# Reshaping a minibinder for an LPS-assembly lipoprotein

The target is an LPS-assembly lipoprotein from Rhodospirillales.

Target sequence: MGWPGTVGRRSLLGMLPALLAGCGFQPLYGSGRGGPAATPEMAQISIPPIPDRAGQMLRNELRDRLVPTGLPDKPRWRLDVSFKETKNDLVILRDATATFAKYVGDAKWVLVDLATDAPATKGQSRRIASYSISSSEFASLQAEEDARRRVVTGIAEDIRLRLGLFFKRGG

Starting binder: DSALEKLVKAAKEEPDQGVMALVIYLDLQGYSIEKAIELMKEVAKKNKEKVLKGLRDVLKAFEDDPNMVRLVERIIEAVEAQ

Predicted complex (target, then binder):
């Protein structure tokens, strides 16, 4: 099918401007999962400690995504985060042996503008991961840890995306 | 509850930022209004004004959340009364 000879090359009346989309879409370059790259506003976010090991893990993932160049000397923003983790068995064999479990992470957060000392935006992110429980205690602990990491990483990305949208609109 | 103890300590020591995190945690965990009031009255003993400011910040952040508004308004009322 020699389509180029019949339609494309000489009779593309309104389609040529579409090629100029690159000029208007500089942010499109490198626009993987995260949308626009980290903004200068994100680099000015401070994140107070989040209690417990899972909270510390979430804080580290957030810092890696928002402030990759290190902590700001004089932050413009404070991101307050609370995190709740829950572990539940999903399936119990008829001999009362649990086979699968569910790890649930739930984060609620507020971005505070330190220049006005007032909240600017807020959100909540909830993620779930299943993992298998085996007769090996070590293998079960590793599966739980992997599930926790998947959930915490996903929550960190959810928060980054919401902050990116916030700063894009008004920040 | 180890996270609660750490958050209460932080809110007592630095109410300016600790109250927000504590109230969000109490809501997220589903604590009763009565228990939340008890905790926040204790937190407020050291610096009532800063705790009330933090509580008003929570109201502003969550003004579209009726359950949070109800929770925080009850806490403010109790803290102001002591």

All structures and outcomes here come from computational predictions of the interface, not from measurements.

## S2→G/A3→F/D27→N

In the starting binder, our first template, S2 hydrogen-bonds to target D52, A3 grazes target P51 and D52, and D27 forms a salt bridge with target K108. What happens with S2→G/A3→F/D27→N?

The mutant is predicted to be neutral, so the template stays. Its position on the target is uncertain, however, so we cannot conclude that the old polar contacts are dispensable.

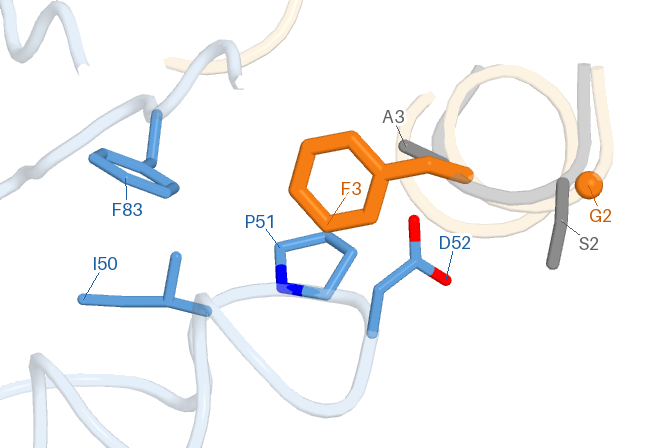
A3→F and S2→G, overlaid on the template's pose near target P51 and D52, with old side chains gray, new ones orange and target residues blue. Dashes in these pictures mark polar contacts in a single prediction; the text follows the consensus of the predictions, so the two can differ.

## K60→L

Binder K60, in helix 4, rests against target P119. Can leucine do the same job?

K60→L is predicted to be deleterious and is dropped. No reliable pose emerges to explain why, though this site may prefer a long side chain with a polar tip.

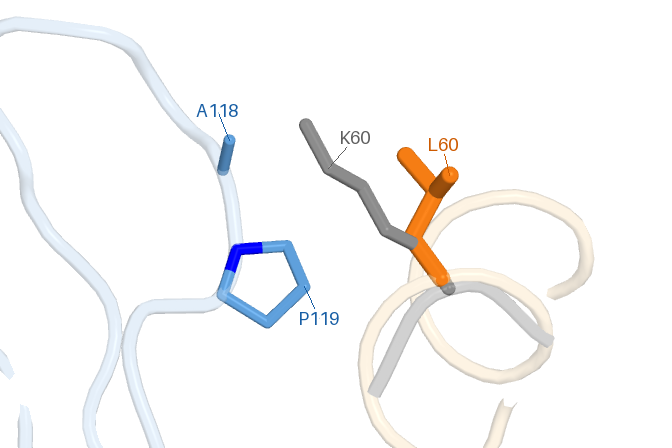
K60→L, overlaid on the template's pose beside target A118 and P119.

## A3→Y/Y25→L/D57→F

Binder A3 skims target P51 and D52, Y25 skims target S82 and F83, and D57 lies against target P119. How does the mutant A3→Y/Y25→L/D57→F fare?

The combination is predicted to be deleterious, and the template is unchanged. With three swaps and an uncertain placement, the cause remains open.

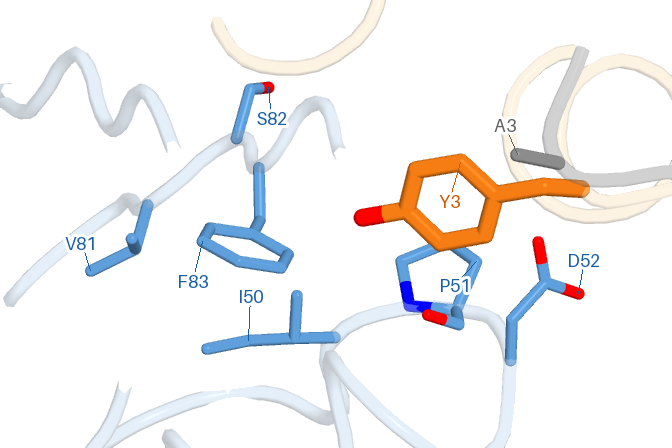
A3→Y, overlaid on the template's pose near target P51, D52 and F83.

## A21→S

Binder A21, in helix 2, has a backbone hydrogen bond with S82 on a target strand. Does adding a hydroxyl through A21→S matter?

This swap is predicted to be strongly beneficial, and the mutant becomes the template. S21 retains the same hydrogen bond, so the contacts do not explain the gain. A small polar side chain may simply suit the polar surroundings of the strand.

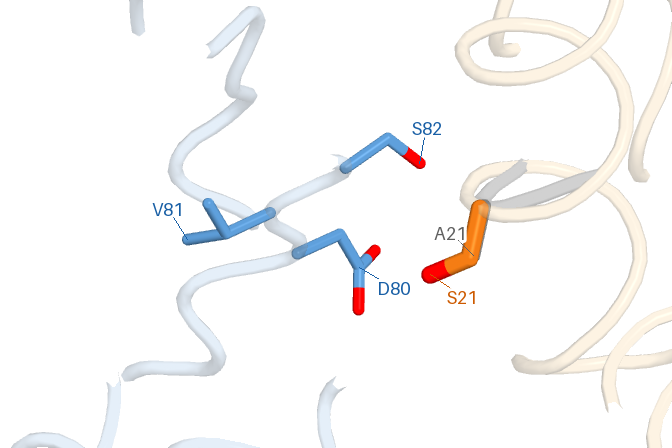
A21→S beside target D80, V81 and S82.

## Q29→F/D57→V

Binder Q29 leans on target K84, and D57 on target P119. What comes of making both hydrophobic with Q29→F/D57→V?

The pair is predicted to be deleterious and is set aside. F29 touches target F83 as well as K84, and V57 still meets target P119, but binder K53 loses its hydrogen bond to the backbone of target D117. The added packing may not make up for that loss.

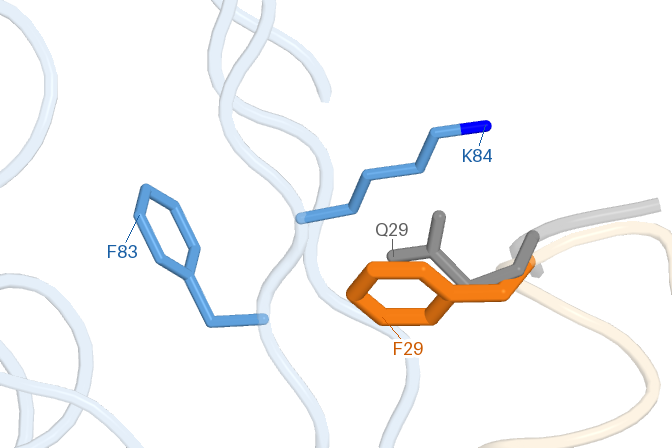
Q29→F beside target F83 and K84.

## A3→Y/Q29→I/F62→D

In the template, A3 contacts target P51, Q29 contacts target K84, and F62 lies across target K108, V110 and K122. With two target lysines near position 62, how does A3→Y/Q29→I/F62→D do?

It is predicted to be deleterious, so we keep the template. The binder adopts a different pose: Y3 meets target G34 to P36 and hydrogen-bonds to target E157, while D62 pairs with target R162. Losing the ring at 62 may unseat the original pose, although the other swaps could contribute.

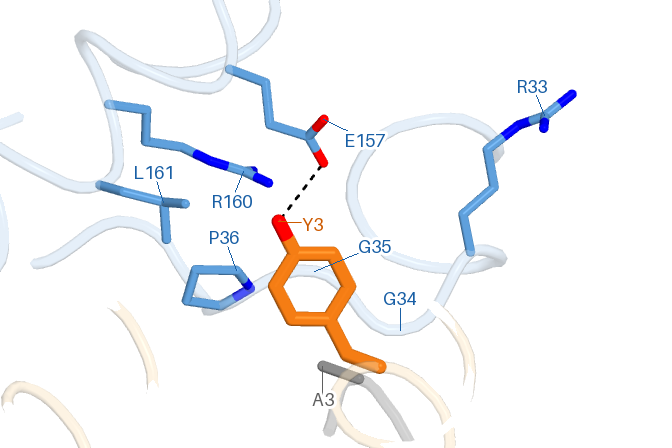
A3→Y near target G34, G35, P36 and E157, with the old binder overlaid on the new pose.

## I24→L/F62→W

Binder I24 touches target S82, K108 and V110, sharing the latter two with F62, which also meets target K122. What does I24→L/F62→W do to this patch?

A strongly beneficial effect is predicted, and both swaps enter the template. L24 now sits against target K108 and W109, W62 extends the old ring's contacts to target G123, and binder L28 gains contact with target K108. Lysine's long hydrocarbon stem is a good surface for nonpolar groups, so a closer fit around K108 is a plausible reason. Neither swap can claim the credit alone.

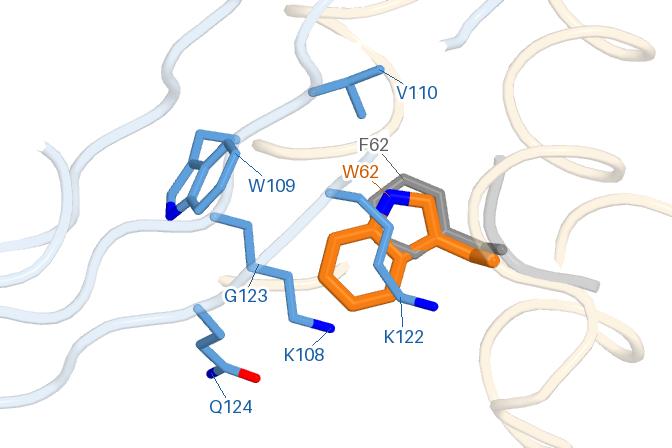
F62→W among target K108, V110, K122 and G123.

## K6→W/Y25→V/K60→L

Binder K6 only brushes target P51 and D52, Y25 brushes target S82 and F83, and K60 lies on target P119. How does the more hydrophobic K6→W/Y25→V/K60→L compare?

This mutant is predicted to be strongly deleterious and is discarded. W6 reaches target P49 and V25 reaches target P51, but L60 finds no consistent partner. Binder S21, L24 and L28 lose their contacts with target S82, W109 and K108, respectively, suggesting that helix 2 is less well seated.

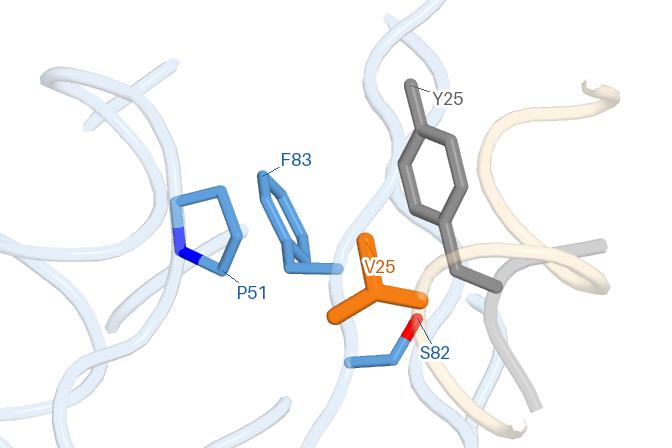
Y25→V near target P51, S82 and F83.

## L7→Y/M20→S/K60→R

Binder L7, in helix 1, touches target P51, M20 covers target D80 and V110, and K60 meets target P119. What follows from L7→Y/M20→S/K60→R?

The trio is predicted to be beneficial and gives us a new template. Y7 keeps target P51, adds S82 and hydrogen-bonds to the backbone of F83. S20 hydrogen-bonds to target D80, while R60 stays on target P119.

Nearby, binder D16 gains a backbone hydrogen bond with target R78, Q17 reaches target P48 and Y25 settles on target F83. Binder A3 loses target P51, and W62 loses target V110. The new hydrogen bonds may outweigh those losses, with tyrosine offering both a ring for the proline and a hydroxyl for the strand.

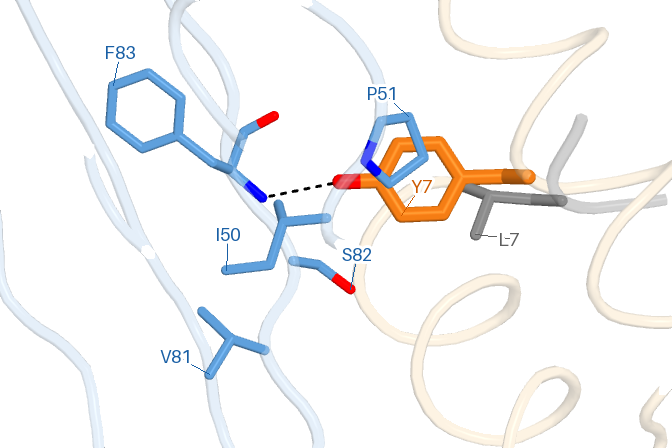
L7→Y beside target P51, S82 and F83.

## S21→V/L28→F

Binder S21 has its backbone hydrogen bond with target S82. L28 nestles among target S82 to K84 and D106 to K108, with a backbone hydrogen bond to K84. Do these sites take the larger side chains of S21→V/L28→F?

The prediction is strongly deleterious, and the template stands. Both hydrogen bonds survive and V21 adds contacts with target D80 and V81, but neither F28 nor binder Y25 now packs against target F83. Extra bulk at either site may spoil the helix's fit on the strands.

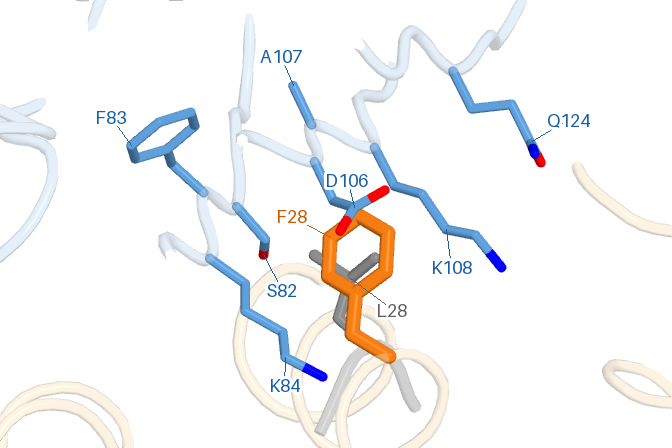
L28→F among target S82, F83, K84 and D106 to K108.

## S20→M/W62→F

Binder S20 hydrogen-bonds to target D80, and W62 contacts target K108, K122 and G123. What if S20→M/W62→F restores the starting residues?

The double reversal is predicted to be neutral and is not adopted. M20 trades the hydrogen bond for packing on target D80 and V110, while F62 regains target V110 and gives up G123. Unless the effects cancel, the earlier gains may owe more to the swaps that accompanied S20 and W62.

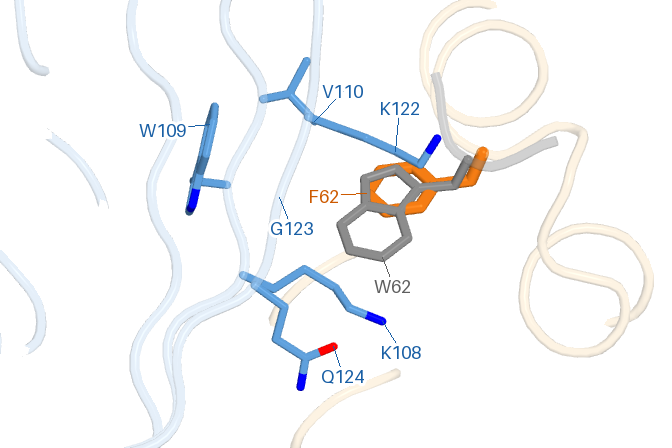
W62→F near target K108, V110, K122 and G123.

## S2→E/S20→T/R60→Q

Binder S2 now only grazes target D52, S20 bonds to target D80, and R60 rests on target P119. How much does S2→E/S20→T/R60→Q change?

Very little: it is predicted to be neutral, and the template stays. E2 remains peripheral, T20 keeps the hydrogen bond while adding packing on target D80, and Q60 still meets target P119. Position 60 apparently does not require a positive charge.

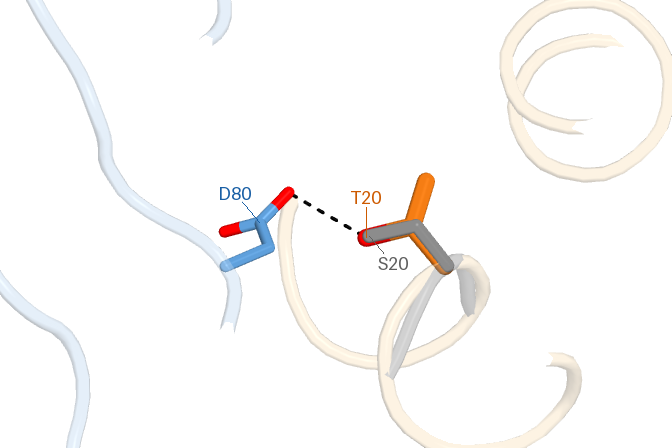
S20→T beside target D80.

## W62→K

The ring of binder W62 lies against target K108, K122 and G123. Can the long chain of lysine stand in for it?

W62→K is predicted to be strongly deleterious and is rejected. The mutant has no dependable pose, but it likely suffers from losing the flat packing surface and bringing a positive charge near two target lysines. As a lone swap, it shows that position 62 matters.

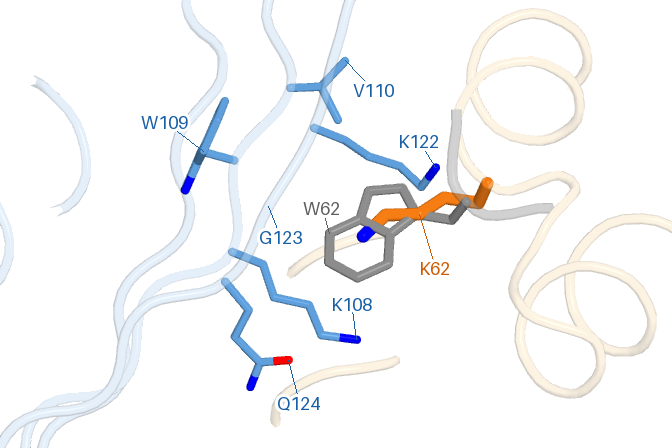
W62→K near target K108, K122 and G123.

## L28→Y/K53→R/R60→H

Binder L28 spans the target strands bearing K84 and D106. K53 forms a salt bridge and a backbone hydrogen bond with target D117, and R60 touches target P119. What is the effect of L28→Y/K53→R/R60→H?

These swaps are together predicted to be strongly deleterious, and none is kept. The placement is too uncertain to interpret. Both mutants with a ring at 28 fare badly, hinting at limited room, though neither isolates that swap.

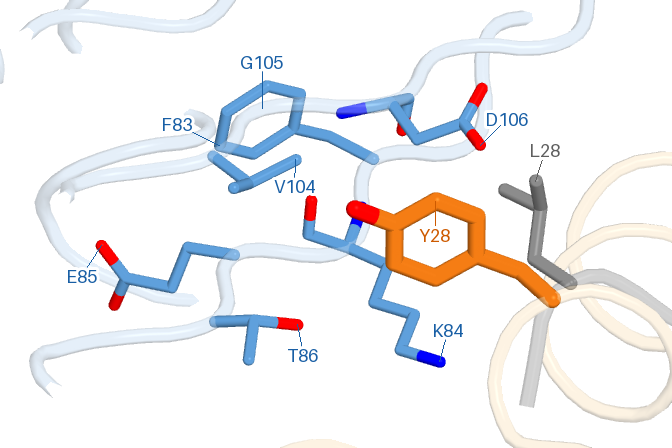
L28→Y, overlaid on the template's pose near target F83, K84 and D106.

## L24→K/Y25→L

Binder L24 contacts target K108 and W109, and Y25 contacts target F83. How does helix 2 respond to L24→K/Y25→L?

The response is predicted to be strongly deleterious, leaving the template in place. K24 lies against target S82 and K108, a like charge, while L25 only skims target S82 to K84. Binder D16 and S20 lose their hydrogen bonds to target R78 and D80, and binder D57 comes close to another like charge, target D117. Repulsion and looser packing could both contribute.

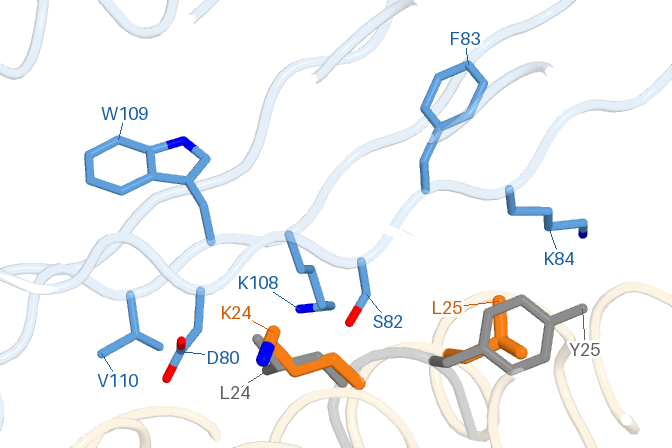
L24→K and Y25→L near target S82, F83, K108 and W109.

## Q17→S/L24→M/D65→P

Binder Q17 touches target P48 and R78, L24 touches target K108 and W109, and D65 is in slight contact with target K108. Where does Q17→S/L24→M/D65→P leave us?

The result is predicted to be neutral, so the template is retained. S17 keeps the same partners, P65 has no lasting contact, and M24 adds target D80 and V110. Binder W62 regains target V110, but S20 loses its hydrogen bond to target D80, so gains and losses may balance.

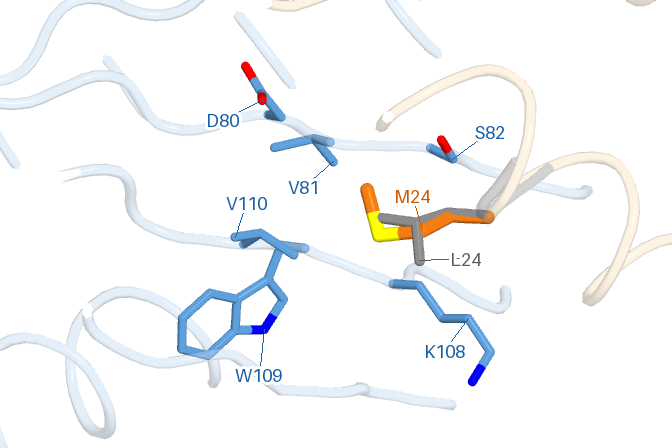
L24→M among target D80, K108, W109 and V110.

## What this target wants

The best design carries L7→Y/M20→S/A21→S/I24→L/K60→R/F62→W. Together these swaps are predicted to be strongly beneficial relative to the start, and the modelled interface is confident.

Final binder: DSALEKYVKAAKEEPDQGVSSLVLYLDLQGYSIEKAIELMKEVAKKNKEKVLKGLRDVLRAWEDDPNMVRLVERIIEAVEAQ

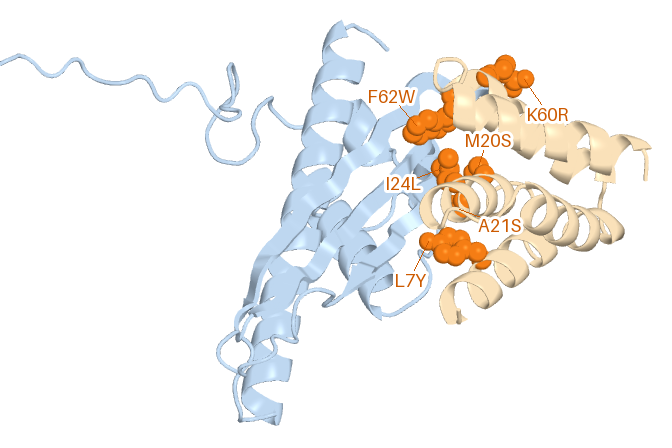
The whole final complex, with the target pale blue, the binder pale orange and side chains that differ from the start as orange spheres.

The predictions favor a binder whose helix 2 fits closely against the target's strands. Serine at binder position 21, beside target S82, is the one gain traced to a single swap. Leucine suits position 28, and leucine or methionine suits 24, both against target K108. Position 62 wants an aromatic ring, tryptophan or phenylalanine, over target K108 and K122.

Around this core, the favored design places tyrosines at 7 and 25 by target P51 and F83, and a long polar side chain at 60 on target P119. It retains salt bridges from binder D27, K53 and D64 to target K108, D117 and K122, respectively. Binder position 20 appears tolerant of serine, threonine or methionine.

The predictions argue against lysine at binder position 62 and leucine at 60. Less directly, from combined swaps, they discourage aspartate at 62, lysine at 24, valine at 21, rings at 28, aliphatic replacements for Y25, and hydrophobic residues at 29 and 57.